Interviewer: The target is a bacterial GIY-YIG domain-containing protein: MKRRSDRNYVLYSVTCSDTGDFYIGLTVATGRAFLRSVKVRWQKHVSRAYRENKAWAFCDFLRNNADADFRYEVIEVIRGRKNAYQRERELIAEFEPTLNTF

The starting antibody Fv is: VH: DVQLQESGPGLVKPSQSLSLTCSVTGYSITKRYPWNWIRQFPGNKLEWMGYIRHFDFTGYNPSLKNRVSITRDTSKNQFFLKLNSVTAEDTARYYCTRLNKEDGYWGQGTLVTVSA VL: DIVMTQSQKFMSTSVGDRVSITCKASQNINNYLAWYQQKPGQSPKLLIYSASNRYTGVPDRFTGSGSGTDFTLTINNMKSEDLADYFCQQQRKAPLTFGAGTKLELK

In silico complex, binder last:
């Protein structure tokens, strides 16, 4: 069993098609079904935001866009947890996603 | 401060393609916001044509029926409009914009006339 | 498409008046409504975002109100520099759509 630090990670984006608001995140890859892993991770992120009440503006965004089409995209796949987190920070700094700052 | 400037030919013949450039200063077009093309017809009607956003994804007004394409060159901090198969009804002032729910930057606009 | 209707194309007004410009959306747009001012020979300038928030540098005589489908831009103590075209725009759903505009004119 590989440790989490040795696994492949998926760097992804989720975009609200109507507004252009987007999020960049990462999740562990499970086999080759990368988009399914992204959708599952996004669902968990959304549920946590509501449960933990830490993203008031993000929750308001989700409520105001409940019927929106979200586009899920794989940016890249990287081996190793440390490398993946560093790449996530680089991508967030480069693109300044609108939903990561809620 | 963010500035947008449109450029391109002001006269285009019917059935040809209209091509415009938006040059952006003061902000990287790779960051955060979608970059839009909007046109204003004689009589002042405004029409959103489409956008380009992160990773070169685009969204277009269905009224333009695949005639429109928006691209960018991030190394020059520019994005582009191409409108195919133009007619006199495409005569308008064309604006490039950065619009989001909390701000709106517009270029000066460039007049494009479609005439034989 | 969401149709934005500004029922008055022209409004006659005087300096010092209170002016209200209306905008109606064909379906619920929550508060995703912007108001723009456009003077002759200029590009549109943002006045109000999210239905009721004044953009930076906009005088507080400009007030946006409403939500859902019915929206109003109010100018208190109208000044000569406020003579312009005013457009509403919805940002709830692509394609982004604009009202036809309301032109303020002096009596």

Where does it sit?

Designer: On target strands around T15, F22 and I75, the S17–D21 turn, and patches around N64 and F95. Numbering runs sequentially along each chain. Every structure and binding verdict here is computed, not measured. Each design is compared with the template, the best so far.

Interviewer: Take heavy-chain R32→Q, P34→L and K101→R. R32 contacts target F95, E96 and T98, P34 grazes target T19 and G20, and K101 has no steady partner. Does predicted binding weaken or strengthen?

Designer: It weakens greatly, and no reliable pose emerges. Losing arginine's reach or crowding position 34 could be responsible.

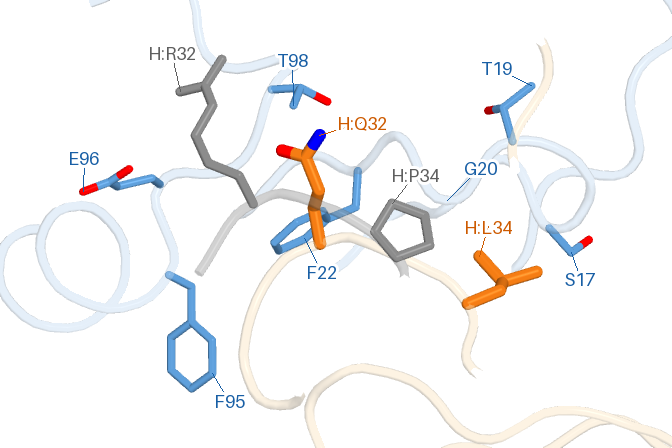
Heavy-chain R32→Q and P34→L near target T19, F95 and E96, with old side chains gray, new ones orange and target residues blue. The close-ups each come from a single predicted structure, whose polar contacts are dashed; only those that persist from model to model count as bonds in the text.

Interviewer: Heavy-chain H54 hydrogen-bonds to target T15 and rests against F22. How does H54→F with heavy-chain K101→S rank against the template?

Designer: The template is predicted to bind more strongly. The variant's placement is uncertain, so excess bulk at 54 is only a guess.

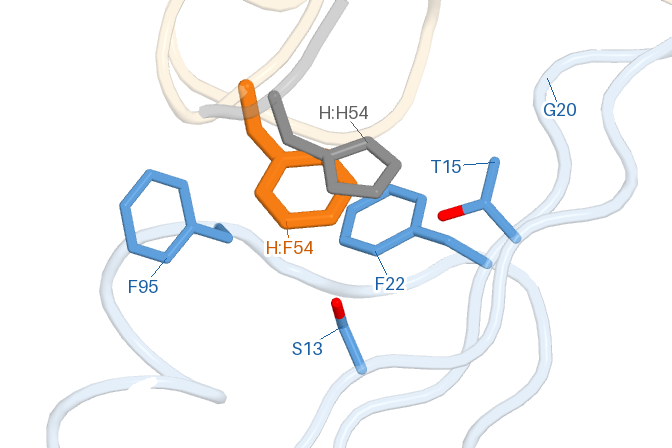
Heavy-chain H54→F near target T15, F22 and F95.

Interviewer: Heavy-chain G59→R and K101→R, plus light-chain L96→W, replace residues without steady contacts. Better, worse or the same?

Designer: Better, by prediction, and this becomes the template. R59 forms a salt bridge with target D18 and bonds to S17's backbone. R101 pairs with target D21 and lies against T19 and F61. W96 covers target D18 and T19, bonding to D18's backbone. Together they probably suit this acidic turn.

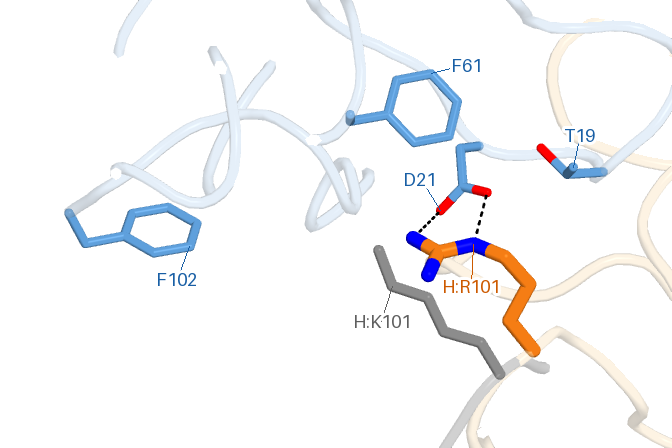
Heavy-chain K101→R near target T19, D21 and F61.

Interviewer: Heavy-chain F55 nestles against target I75 and F95, while light-chain N30 bonds to target N64's backbone and K93 touches target D18. What do F55→N, N30→H and K93→R do?

Designer: Modelled binding weakens sharply, without a dependable pose. Polar asparagine plausibly suits that hydrophobic patch poorly, though its effect isn't isolated.

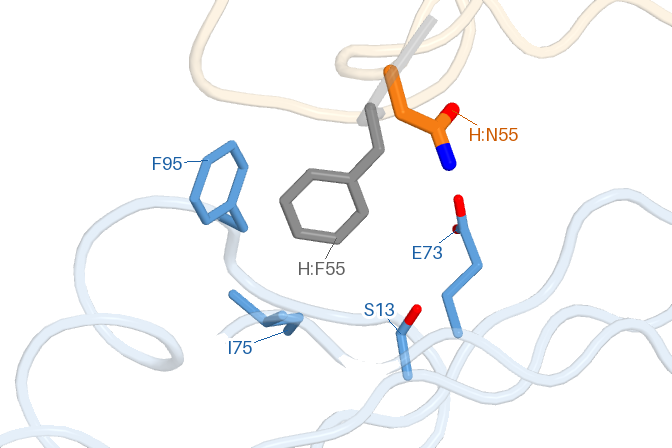
Heavy-chain F55→N near target I75 and F95.

Interviewer: Rank heavy-chain F57→Q with R101→L. F57 leans on target R71, and R101 pairs with target D21.

Designer: The template looks far stronger in the prediction. Q57 gains hydrogen bonds to target T15 and E73, but L101 has no lasting contact. The new bonds apparently cannot offset losing the ring and the salt bridge.

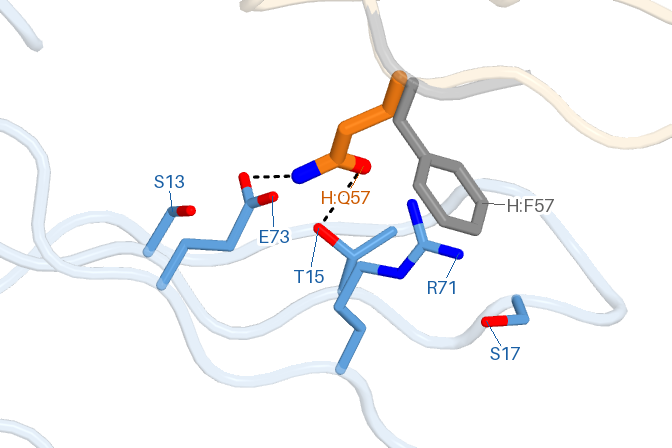
Heavy-chain F57→Q near target T15, R71 and E73.

Interviewer: And heavy-chain P34→T with R101→E, changing the residues beside target G20 and D21?

Designer: Predicted to be much worse, with no convincing pose. Glutamate would put a negative charge beside target D21, a likely repulsion, though T34 may contribute.

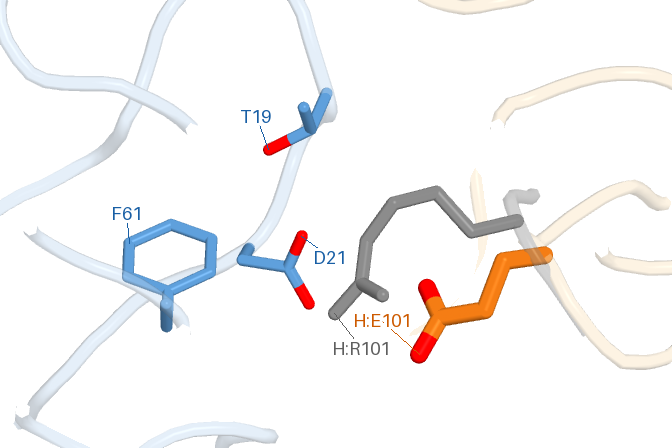
Heavy-chain R101→E near target T19, D21 and F61.

Interviewer: Heavy-chain R59 holds target S17 and D18. Light-chain Y32 touches target T19 and hydrogen-bonds to N65. Do R59→E and Y32→L weaken or strengthen binding?

Designer: They weaken it in the model. E59 pairs with target R71 instead, which heavy-chain F57 stops touching, and L32 only brushes target N64 and N65. One new salt bridge seems poor compensation for those losses.

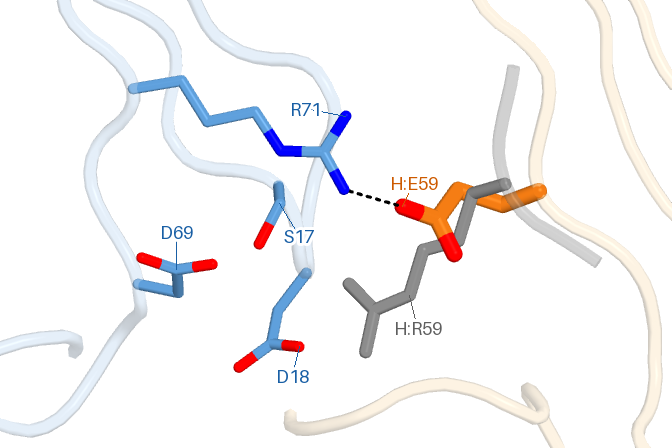
Heavy-chain R59→E near target S17, D18 and R71.

Interviewer: Heavy-chain K31 bonds to the backbone of target A93 and E94 and pairs with E96. Where does K31→A rank, combined with heavy-chain R101→L at the target D21 contact?

Designer: Far below the template in predicted binding, with no settled pose. Both substitutions remove a positive charge facing a target carboxylate, which probably matters.

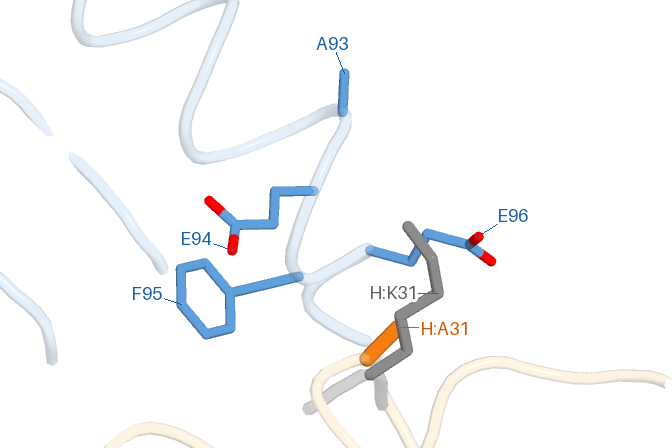
Heavy-chain K31→A near target A93, E94 and E96.

Interviewer: Consider heavy-chain K31→S and R59→Q with light-chain N30→H, at the contacts with target E96, D18 and N64 respectively. How does that fare?

Designer: Worse, as computed. H30 keeps the bond to target N64, but S31 merely touches target F95 and Q59 hardly reaches S17. Losing lysine's bonds at the helix end is a plausible cause, alongside a looser hold on the turn.

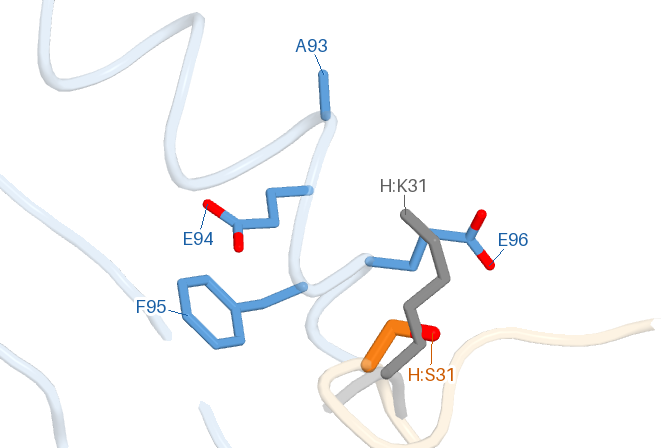
Heavy-chain K31→S near target E94, F95 and E96.

Interviewer: Light-chain N30 and R92 both hydrogen-bond to target N64's backbone. What do N30→Y and R92→Q do?

Designer: They strengthen predicted binding, and both enter the template. Q92 keeps its bond, while Y30 trades its own for packing against target N64, joined by light-chain Y32. Aromatic cover may help here, and the charge at 92 seems dispensable.

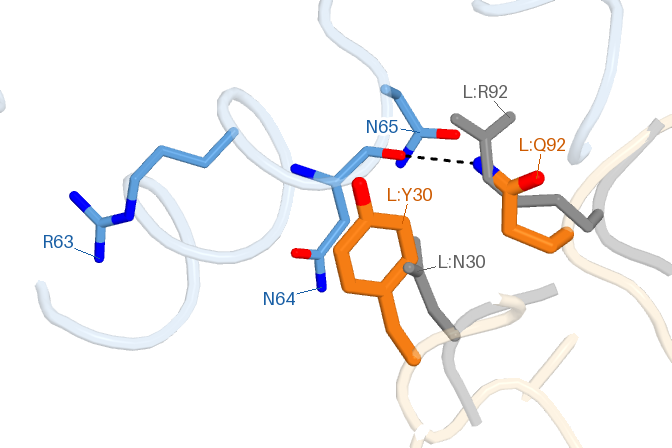
Light-chain N30→Y and R92→Q near target R63, N64 and N65.

Interviewer: Rank heavy-chain Y27→H, F55→L and F57→S. Y27 skims target E96, F55 meets target I75 and F95, and F57 now spans target T15, S17 and R71.

Designer: The template is expected to bind much more strongly. H27 changes little, L55 shifts onto target E73, and S57 hydrogen-bonds to E73. Shrinking both rings together probably leaves the strands poorly covered.

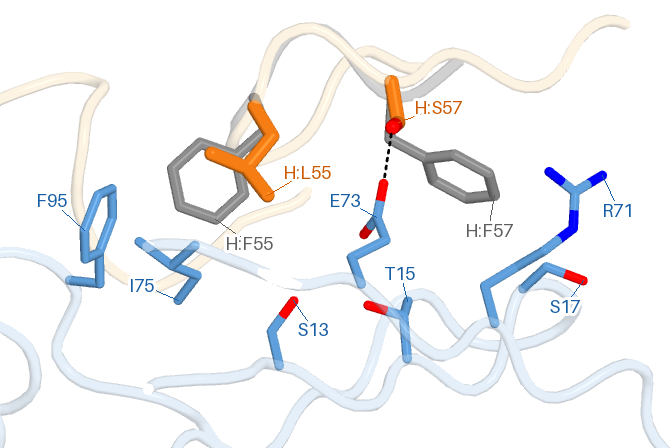
Heavy-chain F55→L and F57→S near target R71, E73, I75 and F95.

Interviewer: What about heavy-chain H54→P with F55→L? H54 currently sits against target F22 and F95, and F55 against I75 and F95.

Designer: The prediction is better, and both are carried forward. P54 keeps those contacts, while L55 keeps its own and adds target I24. Proline may stiffen the loop and help seat leucine, which sat differently alongside heavy-chain H54 and S57.

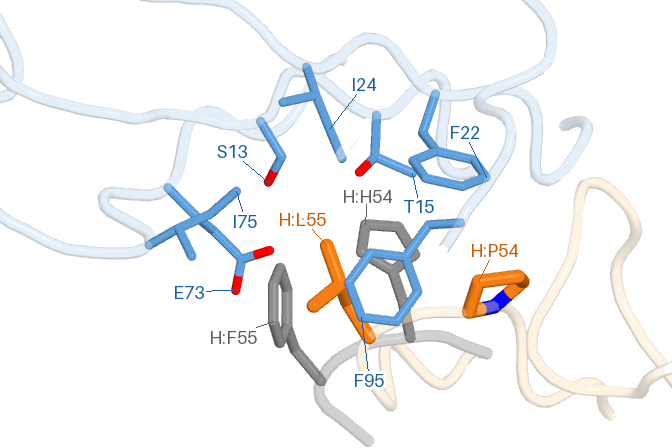
Heavy-chain H54→P and F55→L near target F22, I24, I75 and F95.

Interviewer: Take heavy-chain P54→I with light-chain Y30→H and Y32→D. P54 touches target F22 and F95, Y30 target N64, and Y32 target T19, N64 and N65. Weaker or stronger?

Designer: Much weaker, the model suggests. I54 keeps its partners and H30 bonds to target N64, but D32 loses steady contact. Heavy-chain L55 also leaves target F95, and heavy-chain R53 loses a salt bridge to target E73. The missing tyrosine at 32 and a disturbed heavy-chain loop are both suspects.

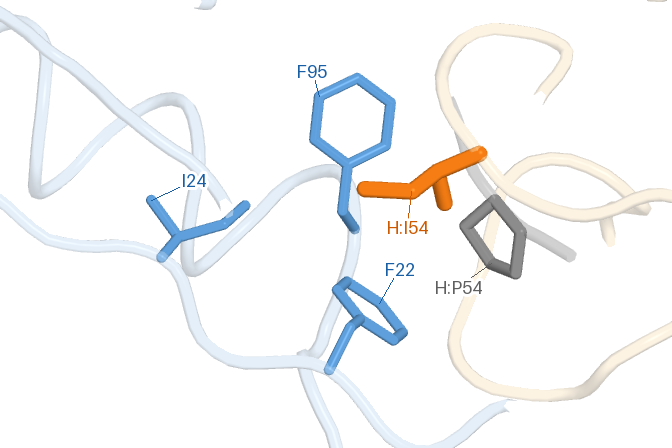
Heavy-chain P54→I near target F22, I24 and F95.

Interviewer: Heavy-chain R53 engages target T15, F22 and E73, heavy-chain R59 target S17 and D18, and light-chain Q92 target N64. Rank R53→H, R59→N and Q92→Y.

Designer: Predicted binding is about equivalent, so the template stays. Both salt bridges go, but H53 bonds to target G20's backbone, and N59 and Y92 keep the backbone bonds to target S17 and N64. New contacts, including heavy-chain Y27 with target E96, may compensate.

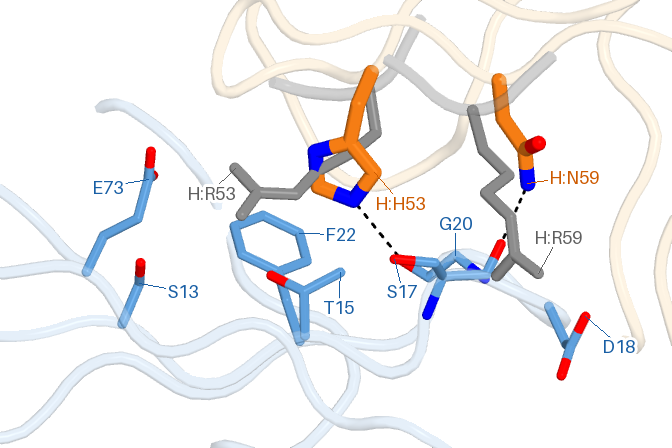
Heavy-chain R53→H and R59→N near target T15, S17, D18, G20 and E73.

Interviewer: Heavy-chain T30 grazes target E94 and F95, and P54 rests on target F22 and F95. Is T30→P with P54→D better, worse or the same?

Designer: Worse, by prediction. P30 has no steady contact, and heavy-chain R53 loses target E73. D54 still meets both phenylalanines, but placing a charge against them is probably costly.

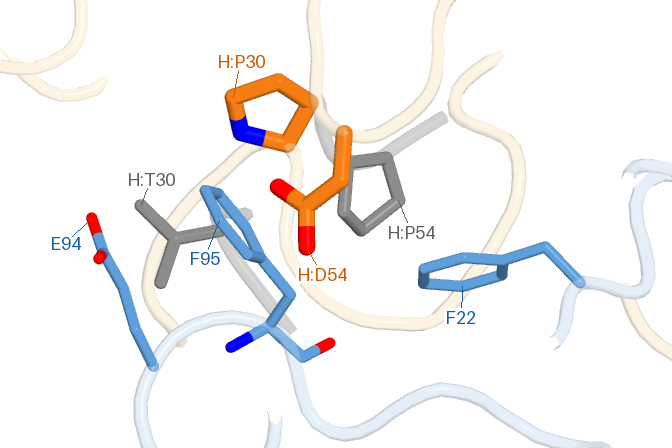
Heavy-chain T30→P and P54→D near target F22, E94 and F95.

Interviewer: Heavy-chain Y33 has no steady partner. What does Y33→H do alongside heavy-chain P54→K, at that same phenylalanine pair?

Designer: Predicted binding weakens greatly, with no trustworthy pose. A long, charged lysine likely fits that hydrophobic spot badly, though Y33 might also support its own loop.

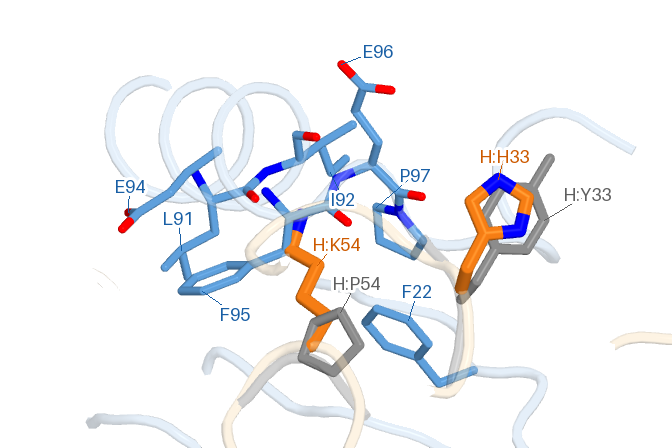
Heavy-chain Y33→H and P54→K, overlaid on the template's pose, near target F22 and F95.

Interviewer: Which design is best overall?

Designer: The one combining heavy-chain H54→P, F55→L, G59→R and K101→R with light-chain N30→Y, R92→Q and L96→W. It is predicted to bind far better than the start, with a confidently modelled interface: VH: DVQLQESGPGLVKPSQSLSLTCSVTGYSITKRYPWNWIRQFPGNKLEWMGYIRPLDFTRYNPSLKNRVSITRDTSKNQFFLKLNSVTAEDTARYYCTRLNREDGYWGQGTLVTVSA VL: DIVMTQSQKFMSTSVGDRVSITCKASQNIYNYLAWYQQKPGQSPKLLIYSASNRYTGVPDRFTGSGSGTDFTLTINNMKSEDLADYFCQQQQKAPWTFGAGTKLELK

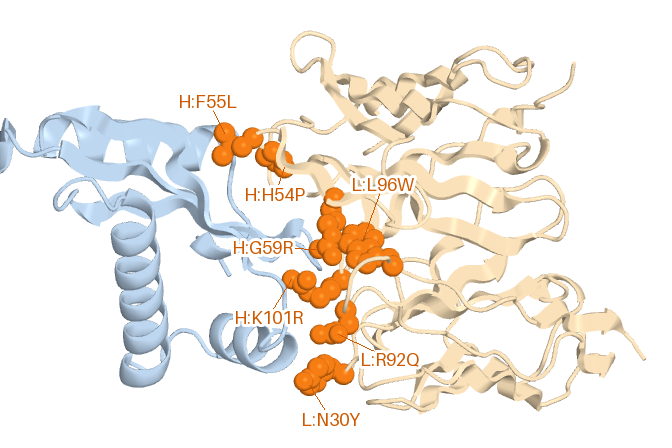
The final complex, with the target pale blue, the binder pale orange and side chains that differ from the start as orange spheres.

Interviewer: What does this target want from a binder?

Designer: Substitutions came in groups, so individual roles are inferred. The predictions favor positive heavy-chain K31 and R101 facing target E96 and D21, with heavy-chain R32 beside target E96 and T98. They favor compact, nonpolar heavy-chain P54 and L55 on target F22, I24, I75 and F95, and aromatic heavy-chain F57 across target T15 and R71.

Around the target's turn, they favor backbone hydrogen bonds from heavy-chain 59 and light-chain W96. Near target N64 and N65, they favor light-chain tyrosines at 30 and 32. Heavy-chain 53 and 59 and light-chain 92 tolerate some alternatives that keep hydrogen bonding.

They argue against charge or bulk at heavy-chain 54, polar replacements at heavy-chain 55 and 57, acids facing target D18 or D21, and giving up heavy-chain K31, heavy-chain R101 or light-chain Y32.